Designing a minibinder against an NADPH-dependent FMN reductase

The surface that the binder covers on this NADPH-dependent FMN reductase from Bacillota is made mostly of loops, with short stretches of helix between them, and it mixes hydrophobic, polar and charged side chains. The binder is a 63-residue minibinder. All structures and binding outcomes described here come from computation, not from measurement.

Target sequence: MKITTVMGSPKKHGKTATALEFFEKQLLSQGHEIDRINITDYHINGCLGCYACMQKQNAAGCVQKDDAEQVLMRIISADAVVYASPLYSFDLTAQMKPLVDRSFCLSNTPLLDGKSVALLITCAGQEEGNADLVQEFFRRGFDGENKGMFHTKLVGEFIIPFSDASDFSDRARKTAETLATSILNGL

Starting binder sequence: QELIELTASSFKEKIKDILDEYGEDASEYDYDDLLSKMKFDDNNILTLTERQIRAIAKFKYGI

Folding the sequences together gives this model.
Amino acid sequence: MKITTVMGSPKKHGKTATALEFFEKQLLSQGHEIDRINITDYHINGCLGCYACMQKQNAAGCVQKDDAEQVLMRIISADAVVYASPLYSFDLTAQMKPLVDRSFCLSNTPLLDGKSVALLITCAGQEEGNADLVQEFFRRGFDGENKGMFHTKLVGEFIIPFSDASDFSDRARKTAETLATSILNGL
Amino acid sequence: QELIELTASSFKEKIKDILDEYGEDASEYDYDDLLSKMKFDDNNILTLTERQIRAIAKFKYGI
């Protein structure tokens, strides 16, 4: 199985990267493939709200020529995608959000249909009342069974609170195991 | 995936139907900005699938 992971933190070696690495190592040890995308390695402009992509018959793609096309193709080619981000101001990072907005250019095609999607969030504070908005955002985007914008299968939202606590690595490893099980059972 | 030929009026009605499906009051919305961004052909026809119309409604109006 091939899994694309999108690491949305501006820090390549922070708490989110650590949690995502536990997941990736587990899947690699089981003989699966990982395609890691560090969002900061790519230049992805925001969506222009122009709807040019919706006026192409039987074709996907945005009119903007930047790194979004490559990253979206790597998401399309995988069996599953994990979006991993620290919680910044109750939501995804500003670095990740443009990729999700630009995915609108695929919403008129079957290219994402049935693809398993998971959200992995780290946050310094508690989960309740803090991560609610980003989970709702993902449900409205990726929970295709409940009228989401994409006809994807949202297999879960995995929140790791209190990321500065000394037991973070142990909790992150356990969460990564649950995430891995959910990705593999969703397929 | 069936292509649907739409005038400005029938496209607006399709968007309103989707808003109604999501429990919105479609009469409270302004459609002029959205219509101005659609590219109608020389016969004033916009050709879209139901999937495209639904995606546009969800993206524009947040449903």

The starting binder has no reliable modelled position on the target. Each design makes replacements in the best design so far and is compared with it.

The first design, L48→R in the binder's second strand, is predicted to weaken binding. A hydrophobic side chain becomes a charged one, but neither version docks convincingly, so contacts cannot explain the result. Leucine stays.

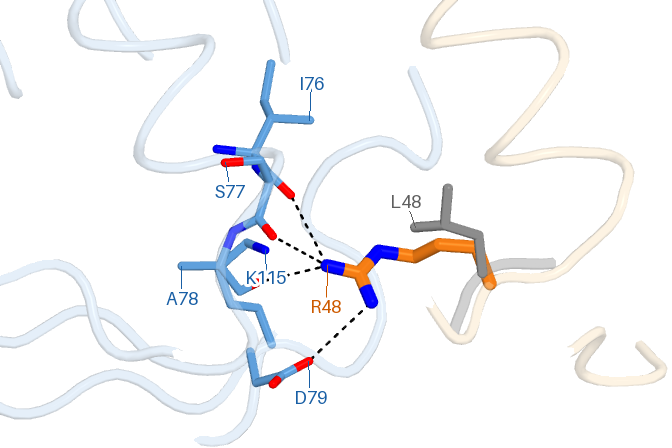
L48→R near target I76, D79 and K115, with the old binder overlaid on the new pose, the old side chain in gray, the new one in orange and target residues in blue. Dashes in these pictures mark polar contacts in a single prediction; the text follows the consensus of the predictions, so the two can differ.

With E21→D/R51→L/F59→A/K60→R, predicted affinity decreases. The first replacement lies in helix 1 and the others in helix 3. The binder's placement is still uncertain, no single change can be blamed, and none is kept.

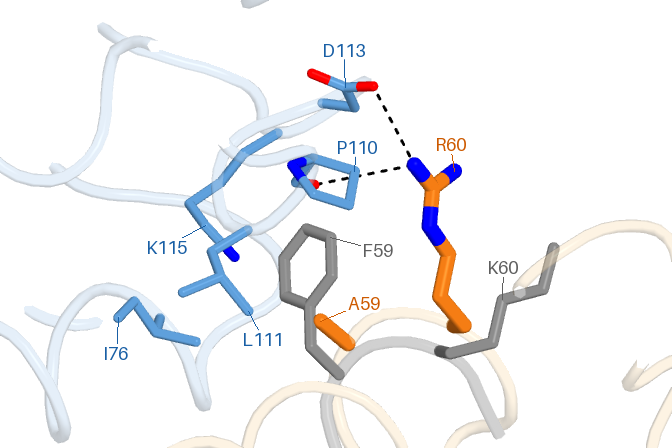
F59→A/K60→R near target P110, L111 and D113, with the old binder overlaid on the new pose.

I56→R, in helix 3, is predicted to weaken binding. It trades a compact hydrocarbon side chain for a long, charged one, with no trustworthy interface to show why that matters. The starting sequence remains the best design so far.

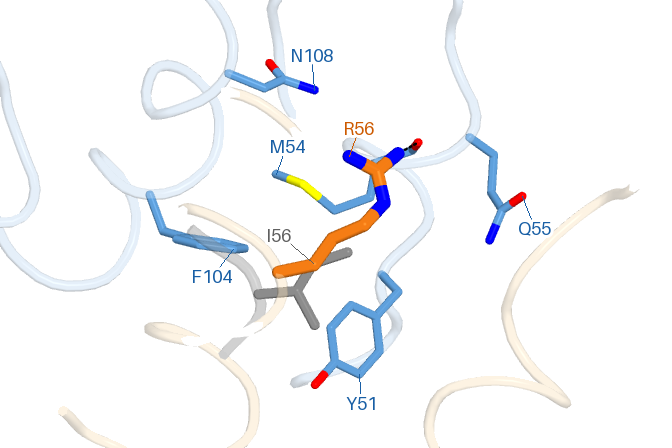
I56→R with target Y51, M54, Q55, F104 and N108.

K37→I, in helix 2, leaves predicted affinity about the same. The binder finds no dependable position with either residue, so this says little about what the site prefers. Lysine is retained.

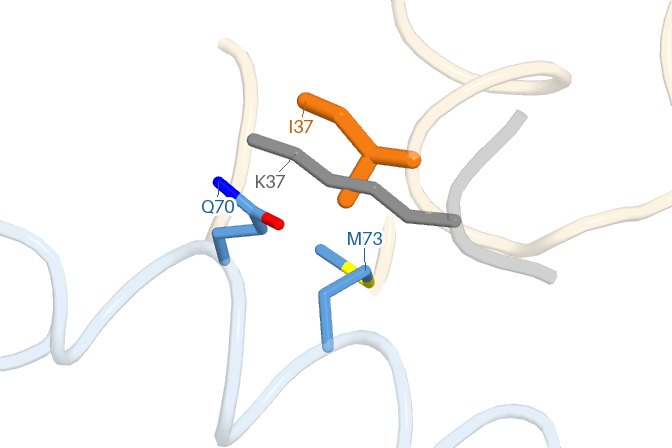
K37→I near target Q70 and M73, with the old binder overlaid on the new pose.

F59→H, in helix 3, is predicted to strengthen binding. The binder now takes a well-defined position, with H59 resting against target Y51 and F104 and hydrogen bonding to that tyrosine. Histidine keeps a flat ring but is smaller and more polar than phenylalanine, which may suit a spot beside a tyrosine hydroxyl. This becomes the best design so far.

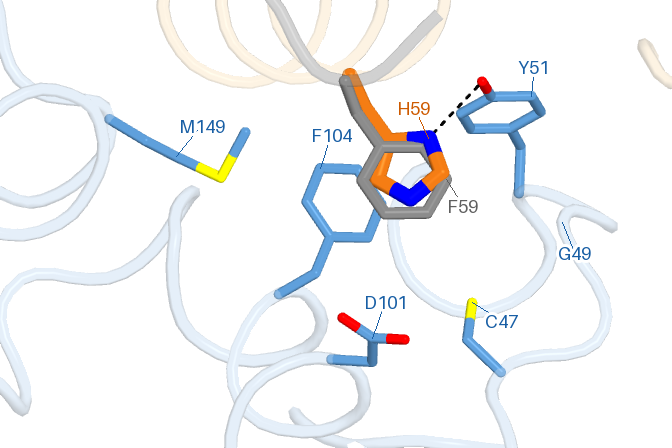
F59→H with target Y51, D101, F104 and M149.

On this new background, K37→I decreases predicted affinity. Binder K37 lies along target Y51, hydrogen bonds to the backbone of target G49, and bonds through its own backbone to target Q55. With isoleucine, the binder's placement becomes uncertain again. A shorter side chain that branches near the backbone may fit this spot poorly, and the replacement is dropped.

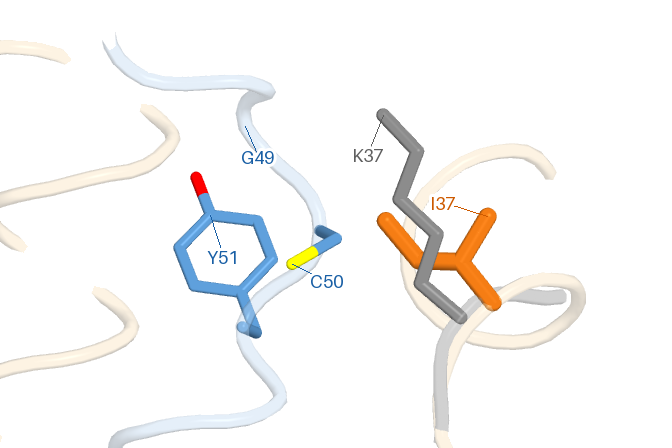
K37→I beside target G49, C50 and Y51, with the variant overlaid on the earlier design's pose.

Predicted affinity is essentially unchanged by Y22→D/I56→V. In helix 1, the tyrosine's packing against target K147 gives way to a salt bridge from aspartate. In helix 3, valine touches target Y51 and M54 as isoleucine does. Each may be an even trade, though opposing effects could also cancel. Neither is carried forward.

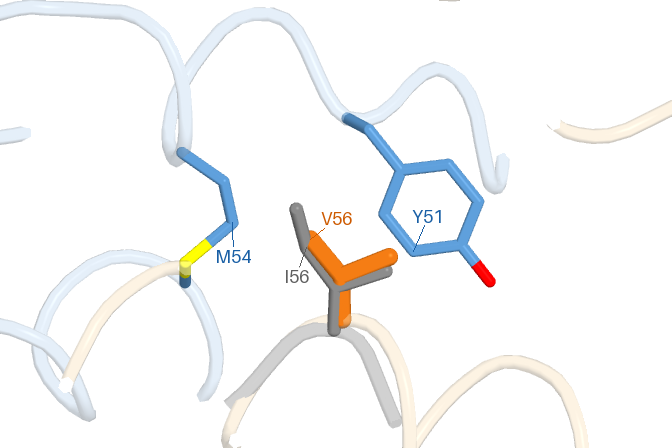
I56→V beside target Y51 and M54.

K37→F/A55→V makes no appreciable difference to predicted binding. Phenylalanine loses the hydrogen bond to target G49, but lies against target C50 and Y51 and keeps the backbone bond to target Q55. In helix 3, alanine touches only target M54, while valine also reaches target S107, N108 and M149. Position 37 may therefore accept a broad ring in place of a charge, unless valine is masking a loss. The pair is set aside.

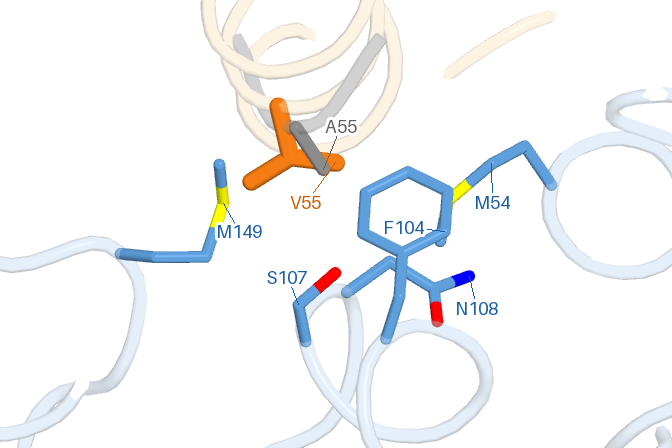
A55→V with target M54, F104, S107, N108 and M149.

L34→H, in helix 2, is predicted to weaken binding greatly. The leucine sits against target Y51, and with histidine the complex is no longer reliably modelled. This side of the tyrosine seems to need a nonpolar partner, although histidine is accepted at binder position 59 against the same target residue. L34 stays.

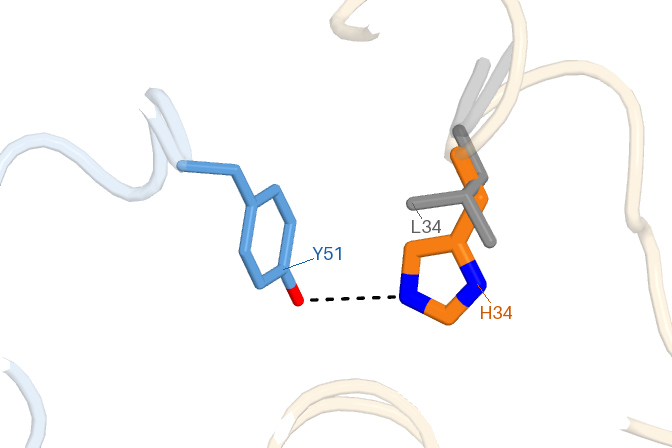
L34→H beside target Y51.

After H59→Q, predicted affinity holds about level. Glutamine still lies against target Y51 and F104 but makes no hydrogen bond to the tyrosine. Elsewhere, binder A55 gains contact with target N108, binder Y22 leaves target K147, and binder L34 and K60 lose their contacts with target Y51. The histidine's hydrogen bond thus looks dispensable, and its advantage over phenylalanine may lie in the smaller size and polarity it shares with glutamine. H59 is retained.

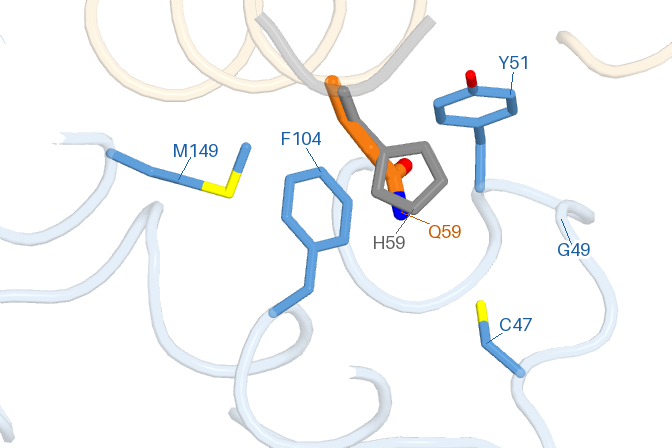
H59→Q with target G49, Y51, F104 and M149.

Q52→I/A55→K, both in helix 3, brings a large decrease in predicted affinity. Beforehand, binder Q52 hydrogen bonds to the backbone of target M54 and K56 and touches target M54 and N108, while binder A55 also meets that methionine. The variant has no dependable placement. Lost hydrogen bonds or crowding around the methionine could be responsible, but this design cannot separate the replacements. Both are discarded.

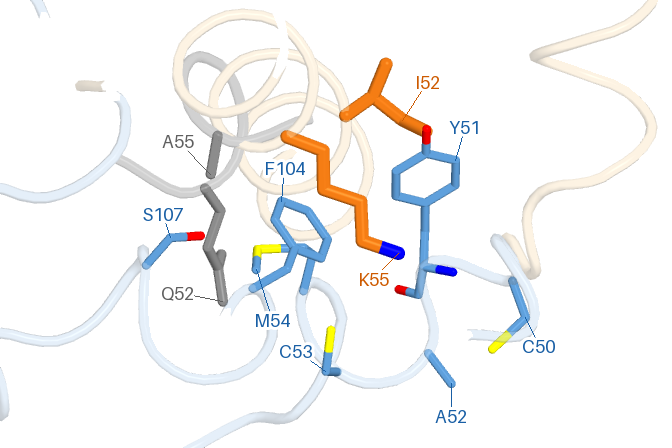
Q52→I/A55→K near target Y51, M54, F104 and S107, with the variant overlaid on the earlier design's pose.

K37→G is predicted to weaken binding. Glycine removes the side chain that reaches target G49 and Y51, and the binder no longer settles convincingly. Lost cover for the tyrosine and a more flexible helix 2 are both plausible causes. Lysine remains.

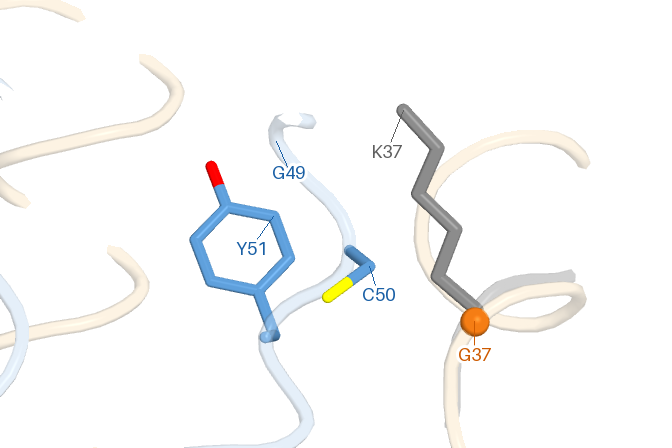
K37→G beside target G49, C50 and Y51.

With Q52→A, predicted affinity increases greatly. Alanine gives up the glutamine's hydrogen bonds to the target backbone and simply sits against target M54, while binder Q1 gains a hydrogen bond to the backbone of target N108. A small side chain probably lets helix 3 seat more comfortably. That also makes crowding a likelier explanation than lost hydrogen bonds for the Q52→I/A55→K result. The best design so far now carries A52 and H59.

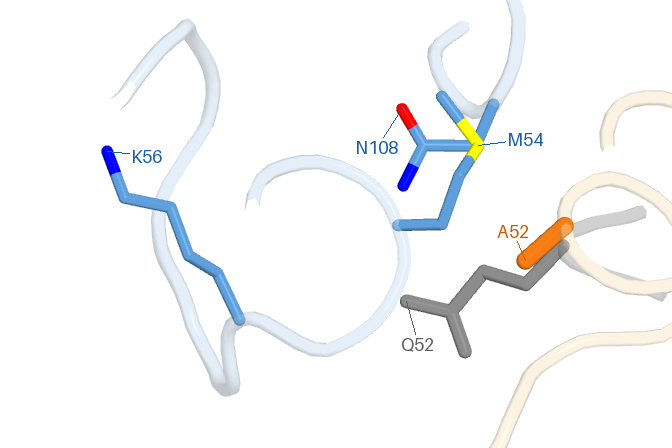
Q52→A with target M54, K56 and N108.

L3→F/E5→K/A55→K/K60→H is predicted to strengthen binding. In a loop near the binder's N terminus, F3 rests on target Q57, which leucine only grazes. Binder K5, in strand 1, has no lasting contact. Where binder A55 touches target M54 and F104, lysine runs along target F104 and S107 and hydrogen bonds to target H151 and the backbone of target M149. Binder H60 keeps the backbone bond to target Y51 and adds packing and a side-chain hydrogen bond to it.

These gains apparently outweigh the contacts lost between binder Y22, T47 and K58 and target K147, Q57 and G148, respectively, though no replacement can be credited alone. Lysine at position 55 is tolerated here beside A52, which points to I52, or its pairing with lysine, as the earlier problem. All four replacements are carried forward.

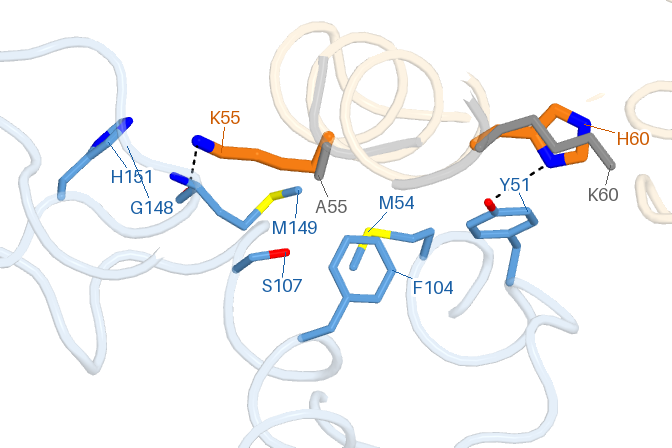
A55→K/K60→H with target Y51, F104, S107, M149 and H151.

Predicted affinity increases with E13→Q/L46→V. Position 13, in helix 1, has no persistent target contact with either residue, and position 46, in strand 2, only brushes target Q55 before and after. Their own contacts do not explain the gain. Binder R51 newly packs against and hydrogen bonds to target H151, so the effect may be indirect. Both replacements join the best design so far.

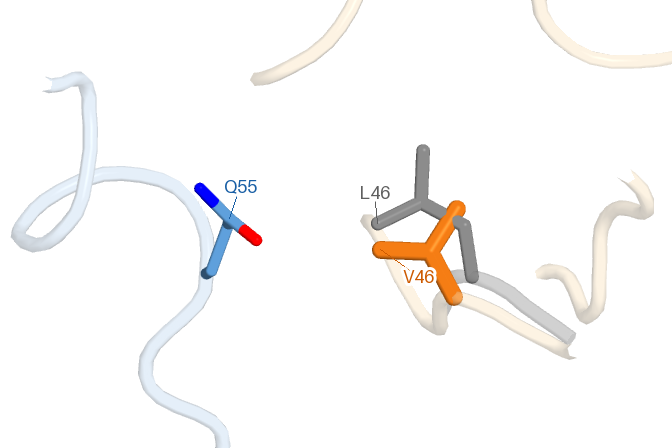
L46→V beside target Q55.

K37→I/N44→G is predicted to weaken binding. Isoleucine touches target C50 and Y51, but the hydrogen bonds to target G49 and Q55 are gone. Position 44, in strand 2, makes no stable contact either way. Binder F3 and T47 shift from target Q57 to target K56, and binder R51 loses its hydrogen bond to target H151. The decrease agrees with that for K37→I after H59 is introduced, although glycine may also loosen the strand. Neither is kept.

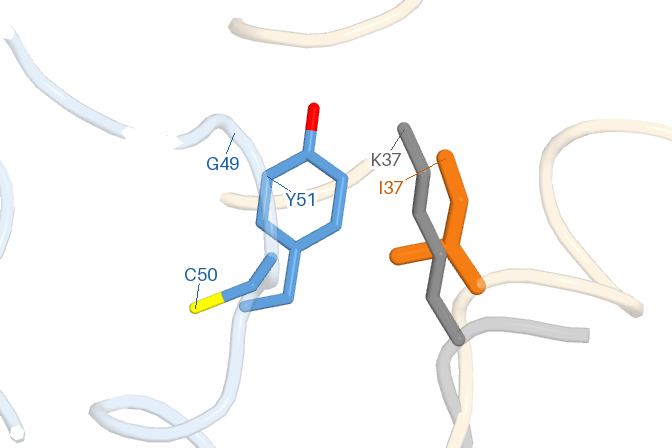
K37→I with target G49, C50 and Y51.

With L34→V/K39→E/R51→Q/H60→L, predicted affinity decreases sharply. Binder R51 forms a salt bridge with target D113, hydrogen bonds to target H151 and the backbone of target S107 and T109, and packs against target N108 and H151. The shorter, neutral glutamine engages only target N108. Valine at position 34 loses steady contact with target Y51, and leucine at position 60 keeps only the backbone bond to it. In a binder loop, E39 retains the backbone bond to target Q55 and adds packing there. Binder K55 gains contact with target M54 but loses its bond to target H151. Losing the arginine's network and uncovering the tyrosine are both likely contributors, in unknown shares. The design is dropped.

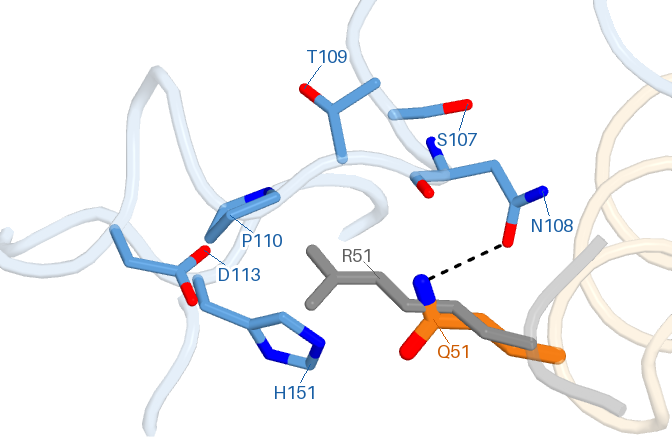
R51→Q with target S107, N108, T109, D113 and H151.

The best design overall carries L3→F/E5→K/E13→Q/L46→V/Q52→A/A55→K/F59→H/K60→H. Its predicted affinity is far higher than that of the starting binder, and its interface is modelled with confidence.

Final binder sequence: QEFIKLTASSFKQKIKDILDEYGEDASEYDYDDLLSKMKFDDNNIVTLTERAIRKIAKHHYGI

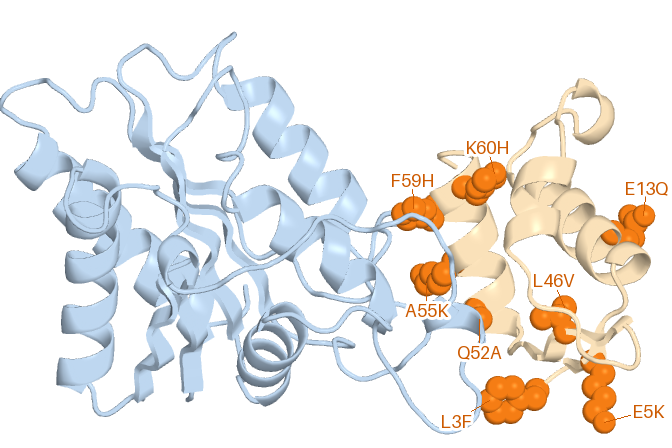
The whole final complex, with the target in pale blue, the binder in pale orange and side chains that differ from the start as orange spheres.

The predictions favor a binder that surrounds target Y51 and lays helix 3 across target M54 and F104. Around the tyrosine, they favor leucine at binder position 34, a long or broad side chain at 37 (lysine, or possibly phenylalanine), a hydrophobic isoleucine or valine at 56, and a modestly sized polar histidine or glutamine at 59. Binder M38 and H60 complete that enclosure. Against target M54, position 52 does best when small, and alanine there gives the largest predicted gain of any lone replacement.

Beside this core, the predictions favor long, positively charged side chains: binder R51 reaching target D113 and the nearby backbone, and binder K55 reaching target M149 and H151. Binder F3 and T47 cover target Q57, while binder K39 and L48 meet target Q55. Support for these comes mainly from modelled contacts and combined replacements, so it is less direct. The predictions argue against histidine at binder position 34, isoleucine or glycine at 37, phenylalanine at 59, bulk at 52, and changes that together shorten R51 and strip contacts from the target's tyrosine.